# Mutating a nanobody against a Nitrospirillum sterol-binding protein

The target was a sterol-binding protein from Nitrospirillum.

Target sequence: MVSVEDFIESVVGKLKTAIAAKPAPAKSLKIKIKDVGVVLANAATVEAQEGAADTVITVSRSDFENLASGKLNPQMAYLQGKIKIEGDPAAALQWLPFIQGKVS

Starting nanobody, numbered sequentially along the chain: QVQLQESGGGLVQAGGSLRLSCAASGSNLDNYIFGWYRQAPGKEREQVAGILGSSLIYYADSVKGRFTISRDNDTVYLQMNSLKPEDTAVYYCAADYAFSSGEPGEFDYWGQGTQVTVSS

This is the structural model for those sequences.
């Protein structure tokens, strides 16, 4: 199993790459990955740290992996309770293509 | 904070239709995701449909095109058409607060269930 630190660094790296390809959504995002860590994305900045954000997604590691790989549809995941969203759900869901690397 | 009561189950011939109802009570029901789940004997419970408000809707692939979820005020419906023996299960209404940072996973509120039996 990939270490928690390596997993979080991979998430940060993928988001940075995606933001370089397409401007980030206007509302900031915090992703809380249960038992793993937190990723904070605000405009061009992505950091593995706690902080304030306009929207918050909370998800298990396995469901996050399925979302990122495209195996799990974001709207279905939300309506199934697999992701929890604080703030405007539409704003938070705009980040899903960035998490999936589908922003080119 | 939310109470749910299902009705409308019963015995029906394959190819037939049933309409399940879920009477919901509580405050701020517009802020809840409602779902219909089913559990057949010896199988895991599965979500067949979900709804938030009147327009954000999910269906499982196994029921898409045959089942329709809808909401009218405090009642959530599941219209089940073209029923198959495989649809035989206890059907549950469930609700979960839409804007919470709580634990991801199971919905918080559940009804008692209503039996649907489809005979061939």
């Amino acid at each position: 199993m990939v270490s928690v630190e390596d997993f979080i660094e991979s998430v940060v790296g993928k988001l940075k790459t995606a933001i370089a390809a397409k401007p980030a959504p206007a509302k900031s995002l915090k992703i809380k990955i249960k038992d793993v860590g937190v990723v904070l994305a605000n405009a061009a900045t992505v950091e593995a740290q706690e902080g304030a954000a306009d929207t918050v997604i909370t998800v298990s590691r396995s469901d996050f992996e399925n979302l990122a790989s495209g195996k799990l549809n974001p709207q279905m995941a939300y309506l199934q309770g697999k992701i929890k969203i604080e703030g405007d759900p539409a704003a938070a869901l705009q980040w899903l293509p960035f998490i999936q690397g589908k922003v080119s | 904070q939310v109470q749910l009561q299902e009705s409308g189950g019963g015995l029906v011939q394959a190819g037939g239709s049933l309409r399940l109802s879920c009477a919901a009570s509580g405050s701020n029901l517009d802020n809840y995701i409602f779902g219909w789940y089913r559990q057949a004997p010896g199988k895991e419970r599965e979500q067949v449909a979900g709804i938030l408000g009147s327009s954000l809707i999910y269906y499982a692939d196994s029921v898409k095109g045959r089942f329709t979820i809808s909401r009218d005020n405090d009642t959530v419906y599941l219209q089940m058409n073209s029923l198959k023996p495989e649809d035989t299960a206890v059907y549950y209404c469930a609700a979960d607060y839409a804007f919470s940072s709580g634990e991801p996973g199971e919905f918080d509120y559940w009804g008692q269930g209503t039996q649907v039996t489809v005979s061939s």

All structures and mutation effects described here were predicted by computer, and none was measured.

## A98->P

The nanobody's A98, in CDR3, made a backbone hydrogen bond to target Y78. The A98->P mutant was compared with the starting design, the first reference, and its predicted binding was judged better.

P98 instead formed a backbone-to-backbone hydrogen bond with I85, on a target strand. The binder's S100 also bonded to I85, and its D108 gained a salt bridge to target K84, although L52 and L56 lost their packing on target Y78 and S101 lost its bond to target E86. Proline restricts backbone rotation, so it probably held CDR3 in a shape suited to pairing with the strand. This mutant became the reference.

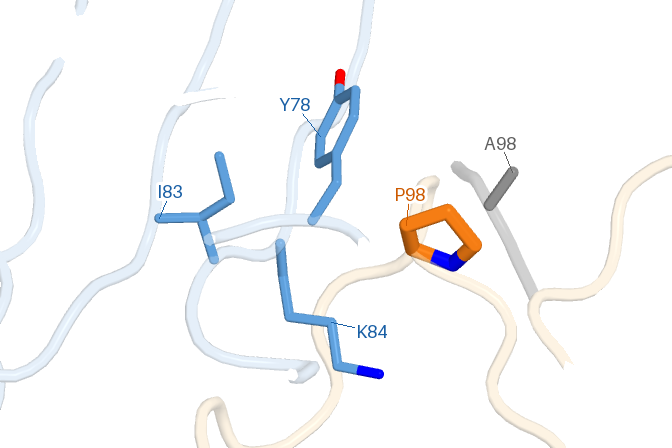
A98->P near target Y78, I83 and K84, with the old side chain gray, the new one orange and target residues blue. Each close-up shows one of several predicted models, with close polar atoms joined by dashes; the text follows the consensus of the predictions, so the two can differ.

## I33->V

I33, in CDR1, packed against Y78 and L79 on a target helix. With I33->V in place, the binder was predicted to outperform the reference.

Valine, one carbon smaller, kept only the L79 contact. Meanwhile, the binder's F99 gained packing on target Y78, and its P104 on target K34 and K84. Trimming the side chain may have let CDR3 settle closer. The mutation was carried forward.

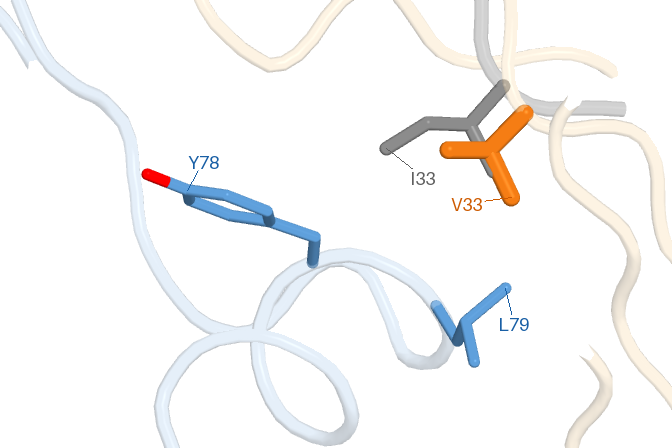
I33->V beside target Y78 and L79.

## F99->L + S100->A + S101->H

In CDR3, F99 packed on target Y78 and P89, S100 paired with the backbone of target I85, and S101 lay against target E86. Set against the reference, the triple mutant was a weaker predicted binder.

L99 and H101 kept the same partners, but A100 lost the I85 bond, and the binder's P104 came away from target K84. Alanine can make the same backbone bonds as serine, so the loss suggested a shifted loop, with no single mutation clearly responsible. None was kept.

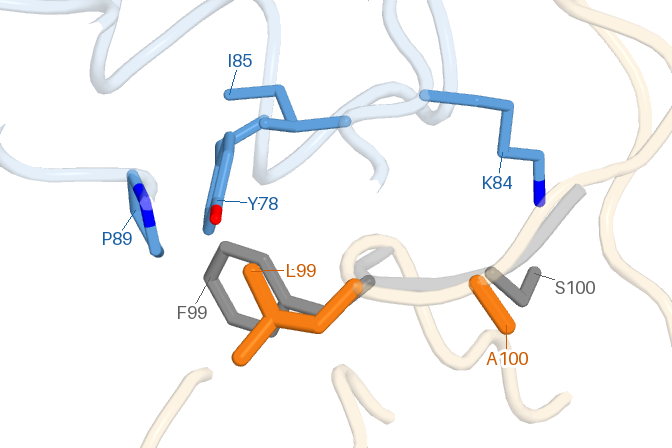
F99->L and S100->A with target Y78, K84, I85 and P89.

## L52->A

L52, in CDR2, only grazed target L79. Taken alone, the L52->A mutant was expected to bind about as tightly as the reference.

Alanine was similarly peripheral, and the binder's P104 lost its packing on target K34. The leucine side chain apparently contributed little here. The reference stayed unchanged.

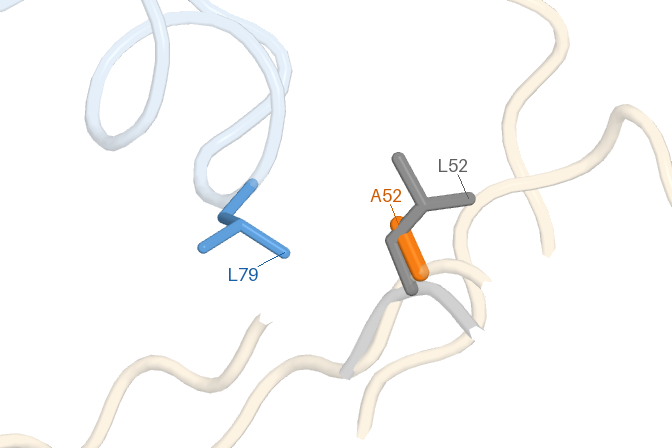
L52->A near target L79.

## G50->I

G50, also in CDR2, had only marginal contact with target L79. The predicted binding of G50->I was far worse than that of the reference.

The mutant could not be placed reliably on the target, so its contacts were unknown. Glycine has no side chain, and a branched isoleucine may have crowded the target helix or neighboring binder residues. G50 was retained.

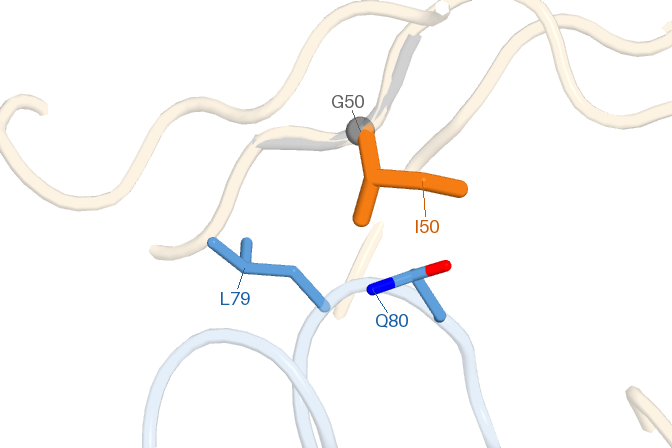
G50->I laid onto the earlier design's pose, with target L79 and Q80.

## P98->K

P98 paired CDR3 with the backbone of target I85. When P98->K was compared with the reference, its modelled binding was judged far worse.

K98 packed on target Y78 and made a backbone hydrogen bond to it, the bond the original alanine had made. Its link to I85 was gone. The backbone bond to target K84 passed from the binder's Y97 to E106, and F99 and P104 lost packing on target Y78 and K84, respectively. Without proline, the loop seemed to adopt a less favorable arrangement. The mutation was dropped.

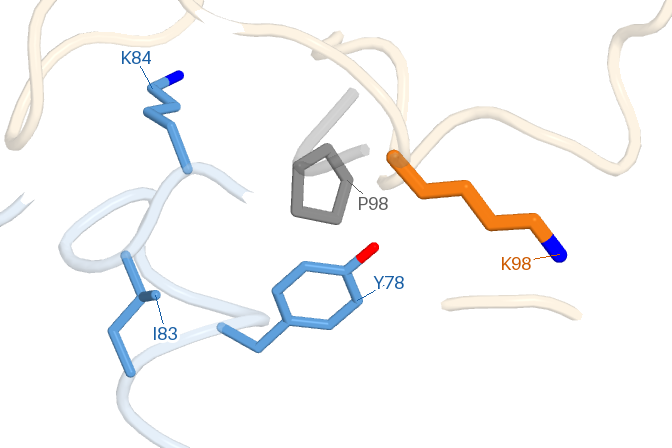
P98->K with target Y78, I83 and K84.

## I57->M + E103->W

I57, in CDR2, sat at the fringe of target M76 and L79, while E103, in CDR3, formed a salt bridge with target K34. With both mutations in place, the binder was predicted to roughly match the reference.

M57 remained peripheral. W103 gave up the salt bridge and packed on target K32, K34 and T58. An aromatic ring can lie along the hydrocarbon part of lysine, which may have offset the lost charge pair. Neither mutation was adopted.

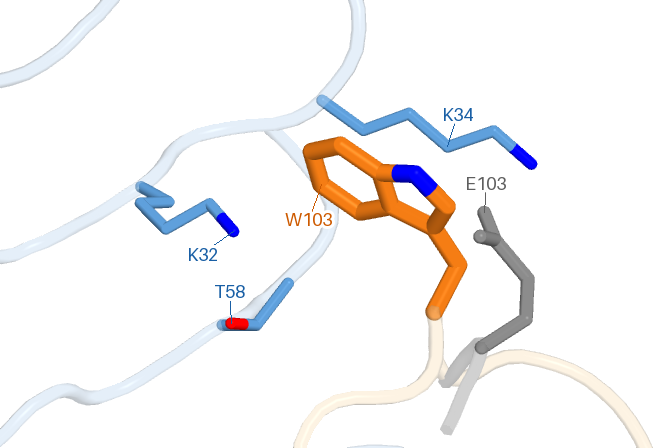
E103->W with target K32, K34 and T58.

## L56->I + S100->G

L56, in CDR2, packed on Q75 and L79 of the target helix, and S100 bonded to the backbone of target I85. Against the reference, this double mutant was modelled as a weaker binder.

G100 preserved the backbone bond, whereas I56 reached only L79. Isoleucine branches closer to the backbone than leucine, which could explain the lost Q75 contact, but the pair did not separate that effect from glycine's added flexibility. The reference was retained.

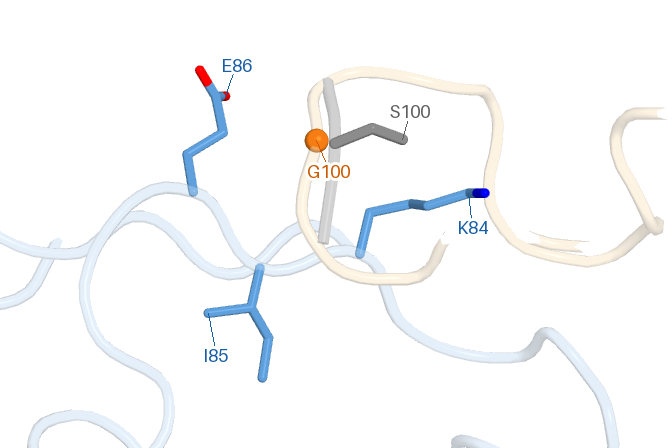
S100->G beside target K84, I85 and E86.

## V33->I + G105->N

V33 packed on target L79, and G105, in CDR3, shared a backbone hydrogen bond with G81 in a target loop. Taken together, the two mutations were expected to make binding less tight than in the reference.

I33 still touched L79. N105 kept the G81 bond, added a hydrogen bond to target D63 and packed on target K82. These extra contacts did not explain the decline. Undoing the earlier favorable I33->V was a plausible cause, though asparagine may also have strained the loop. Both mutations were discarded.

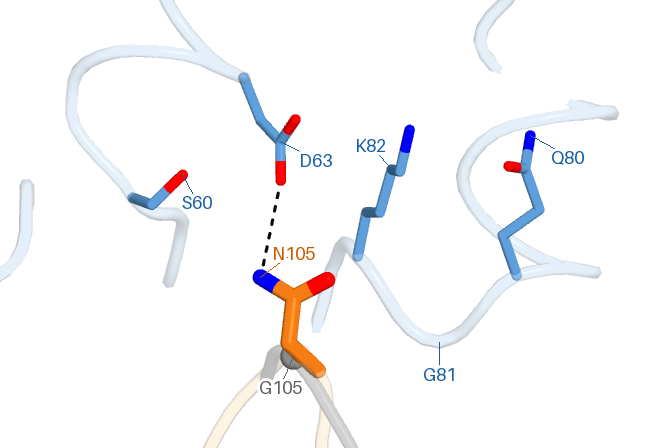
G105->N with target S60, D63, Q80, G81 and K82.

## P98->Y

In the reference, P98 still held its backbone bond to target I85. Predicted binding for P98->Y fell far below that of the reference.

Y98 packed on target Y78 and P89, but its backbone bonded to Y78 in place of I85. As with lysine, the binder's Y97 lost its bond to target K84 and E106 gained one. Two very different side chains had produced a similar rearrangement, pointing to the loss of proline's constraint as the likely cause. P98 stayed.

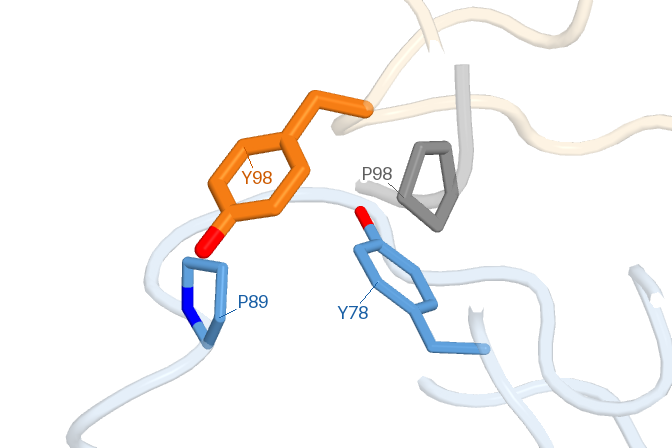
P98->Y with target Y78 and P89, the old binder laid onto the new pose.

## I51->K + P98->S

I51, in CDR2, scarcely contacted target L79, while P98 paired with target I85. The double mutant was assessed against the reference, and its predicted binding was much poorer.

No trustworthy arrangement of the complex emerged. Losing proline fitted the earlier pattern, but a charge at position 51, which usually faces into the nanobody fold, could also have contributed. Neither mutation was kept.

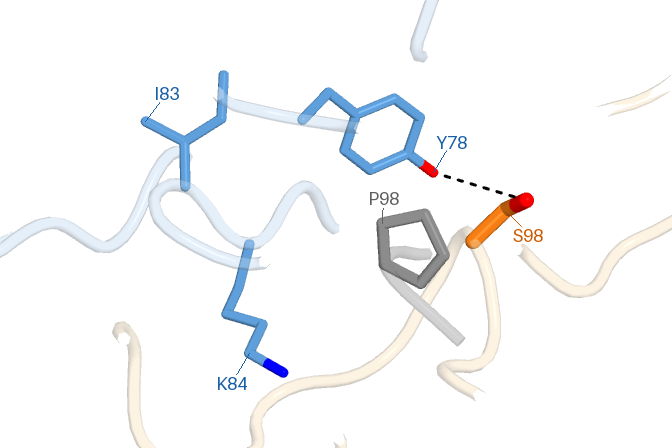
P98->S with target Y78, I83 and K84.

## P98->A + F99->Y + S101->P

These CDR3 positions contacted target I85 through P98, Y78 and P89 through F99, and E86 through S101. With all three mutations in place, the binder was predicted to underperform the reference by a wide margin.

A98 bonded to target Y78 again, and the bond to target K84 once more moved from Y97 to E106. Y99 packed only on P89, and P101 lay against E86. The familiar rearrangement implicated P98->A, although it was not isolated here; a proline at 101 evidently did not compensate. The set was rejected.

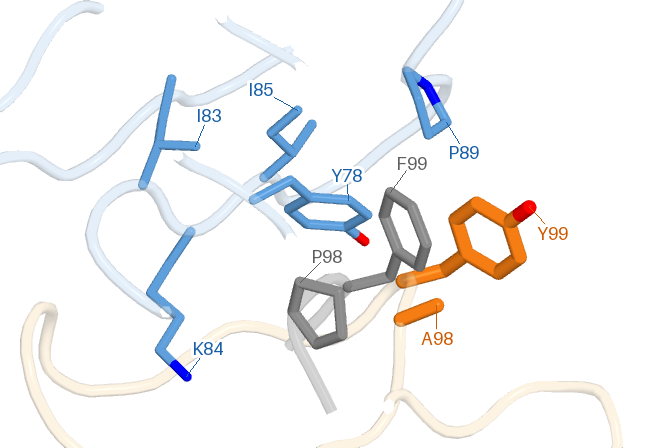
F99->Y and P98->A with target Y78, I83, K84, I85 and P89.

## S100->G + P104->V

S100 bonded to the backbone of target I85, and P104, further along CDR3, packed on target K34, T58, V59, I83 and K84. Set against the reference, this mutant was a stronger predicted binder.

G100 kept the backbone bond. V104 exchanged K34 for K82 and retained the other four partners. A small, branched hydrophobic side chain may have fitted this patch of strands and loop better than the proline ring. Because S100->G had also appeared in a weaker mutant, valine was the more suggestive explanation, but neither was tested alone. Both entered the reference.

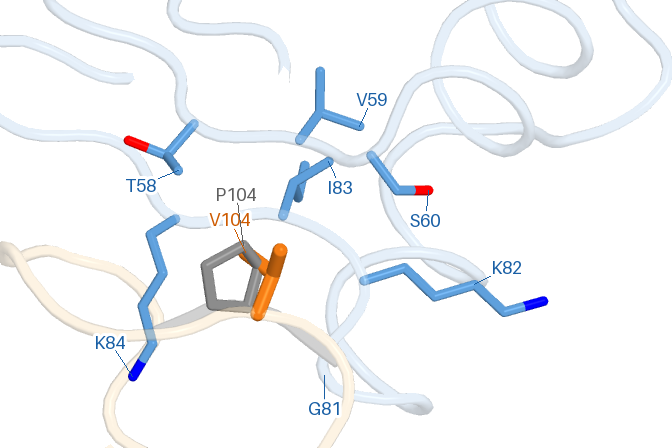
P104->V among target T58, V59, S60, G81, K82, I83 and K84.

## L56->W + F107->M

L56 packed on target Q75 and L79, and F107, in CDR3, on target Q80 and G81. Taken as a pair, the mutations were expected to leave binding far less tight than in the reference.

W56 touched Y78 in place of L79, and M107 kept only Q80. The binder's Y58 also lost its packing on target L79 and Q80, although framework Q47 gained a hydrogen bond to the latter. The bulky tryptophan, the loss of the phenyl ring, or both probably disturbed the fit around the helix. The reference stood.

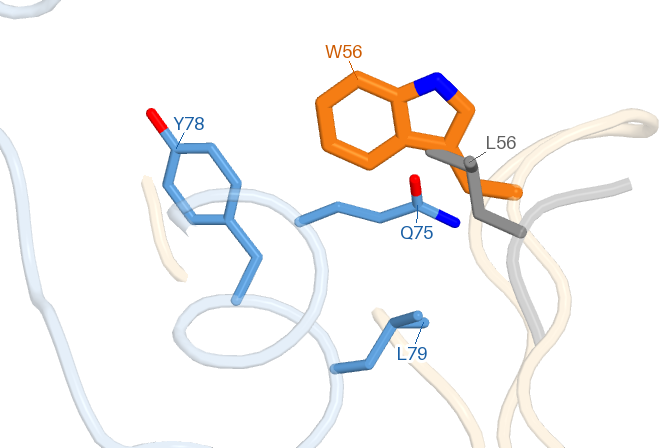
L56->W with target Q75, Y78 and L79.

## F99->Y

F99 rested against target Y78 and P89. Predicted binding for F99->Y was about equal to that of the reference.

Tyrosine kept both contacts, and its hydroxyl made no new hydrogen bond. The ring common to both residues presumably did the work. The mutation was not adopted on its own.

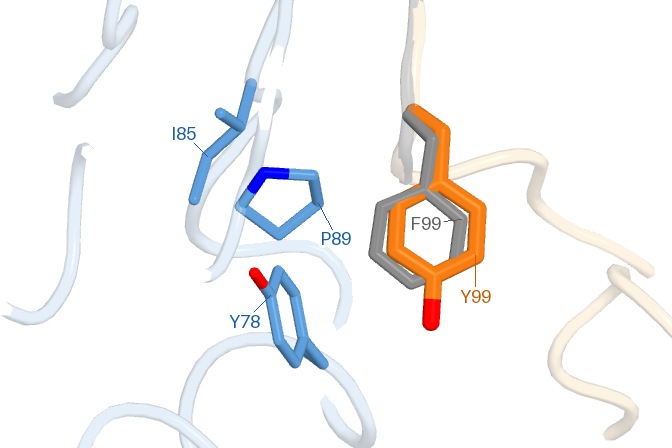
F99->Y with target Y78, I85 and P89.

## D96->Y + G100->Q + F107->S

In CDR3, D96 formed a salt bridge with target K84, G100 paired with target I85, and F107 packed on target Q80 and G81. Compared with the reference, the mutant's computed binding was judged far worse.

Its position on the target was too uncertain to read contacts from. Removing both a charge partner for K84 and an aromatic packing group was plausibly costly, but the three effects could not be separated. All were discarded.

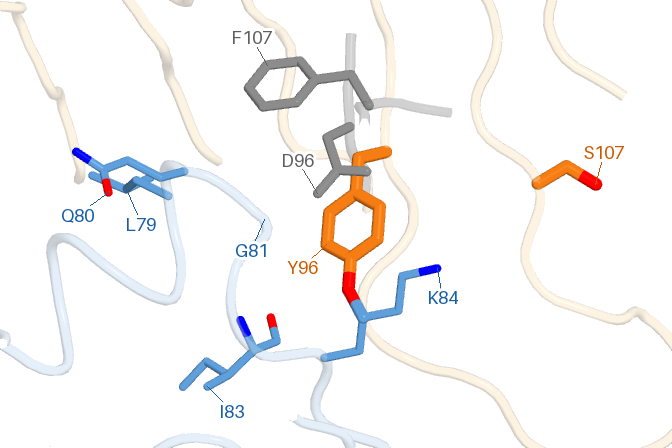
D96->Y and F107->S with target L79, Q80, G81, I83 and K84.

## G50->H + I51->L

G50 and I51 in CDR2 each only brushed target L79. With these mutations in place, the binder was predicted to fall well short of the reference.

Again, no dependable complex was obtained. Histidine, like isoleucine before it, added bulk at position 50, consistent with a lack of room there, though I51->L may have played a part. The reference did not change.

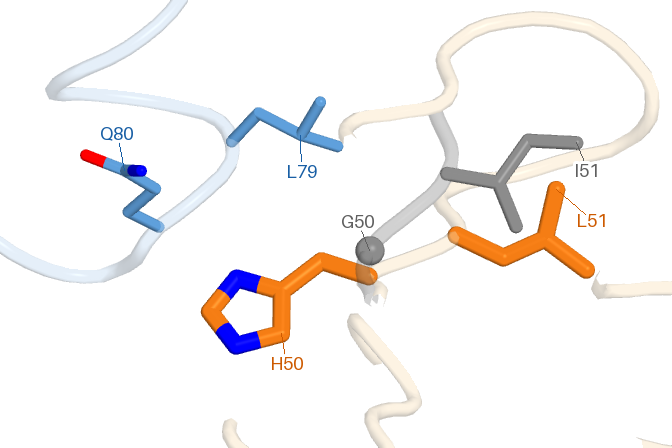
G50->H and I51->L near target L79 and Q80.

## I57->T + F99->Y + S101->P

I57 lay at the edge of target M76 and L79, F99 packed on target Y78 and P89, and S101 on target E86. Relative to the reference, the triple mutant was modelled as a stronger binder.

Each new residue kept the same partners, so contacts did not explain the gain. F99->Y alone had been neutral, which pointed to the other mutations or to the combination. P101 may have stiffened a loop that this time retained P98, and T57 may have suited an exposed position better. All three were carried forward.

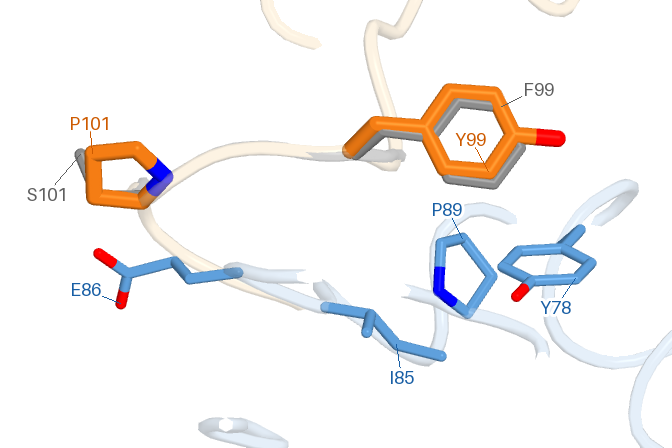
F99->Y and S101->P with target Y78, I85, E86 and P89.

## L56->A + Y97->I + P98->D

L56 packed on target Q75 and L79, Y97 made a backbone bond to target K84, and P98 packed on target Y78 while pairing with I85. Taken together, these mutations were expected to give much looser binding than the reference.

The prediction settled on no reliable binding mode. Every earlier replacement of P98 had accompanied a large decline, although shortening L56 and altering Y97 could have added to this one. The mutant was rejected.

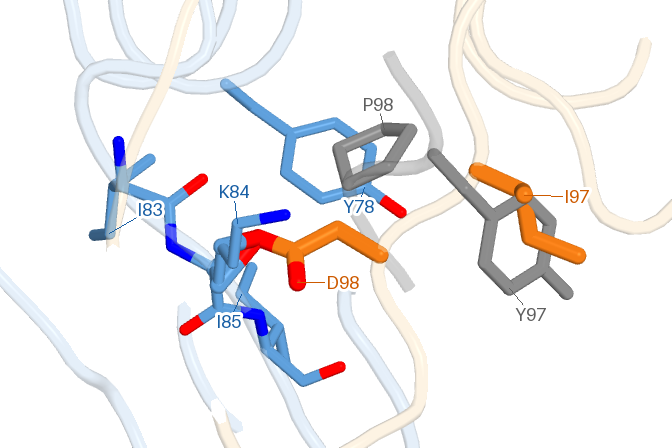
P98->D and Y97->I with target Y78, I83, K84 and I85.

## What the predictions favored for this target

The best design carried I33->V + I57->T + A98->P + F99->Y + S100->G + S101->P + P104->V. It had a confidently modelled interface and was predicted to bind far better than the starting nanobody.

Final sequence: QVQLQESGGGLVQAGGSLRLSCAASGSNLDNYVFGWYRQAPGKEREQVAGILGSSLTYYADSVKGRFTISRDNDTVYLQMNSLKPEDTAVYYCAADYPYGPGEVGEFDYWGQGTQVTVSS

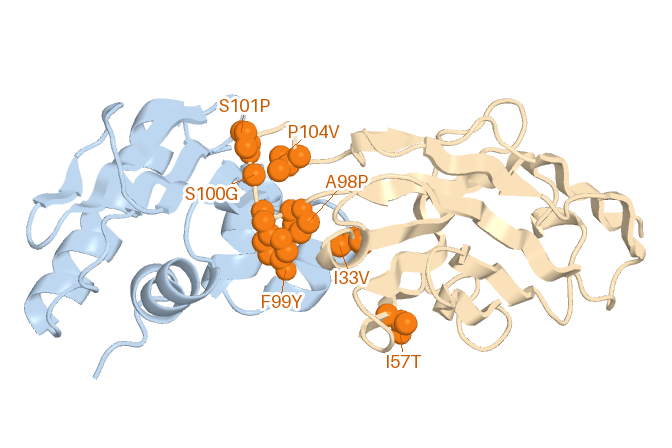
The final complex, with the target pale blue, the binder pale orange and side chains that differ from the start as orange spheres.

The predictions favored a CDR3 that paired its backbone with target G81, K84 and I85, through binder positions 105, 97, 98 and 100. Proline at 98 was the clearest preference. Around that pairing, the best design offered an aromatic ring at 99 for target Y78 and P89, valine at 104 for the patch around target T58, V59 and I83, and aspartates at 96 and 108 for target K84.

On the target helix, the predictions favored a close, largely hydrophobic fit around L79, with valine in preference to isoleucine at 33 and leucine retained at 56. The binder's Q47, Y58 and F107 completed the contacts around target L79 and Q80, although these positions were never varied alone. Positions 52, 57 and 103 appeared more tolerant.

The changes to avoid, by these predictions, were replacing P98 and adding bulk at G50. Combinations that altered L56, F107 or D96 also fared poorly, and extra contacts were no guarantee of better predicted binding.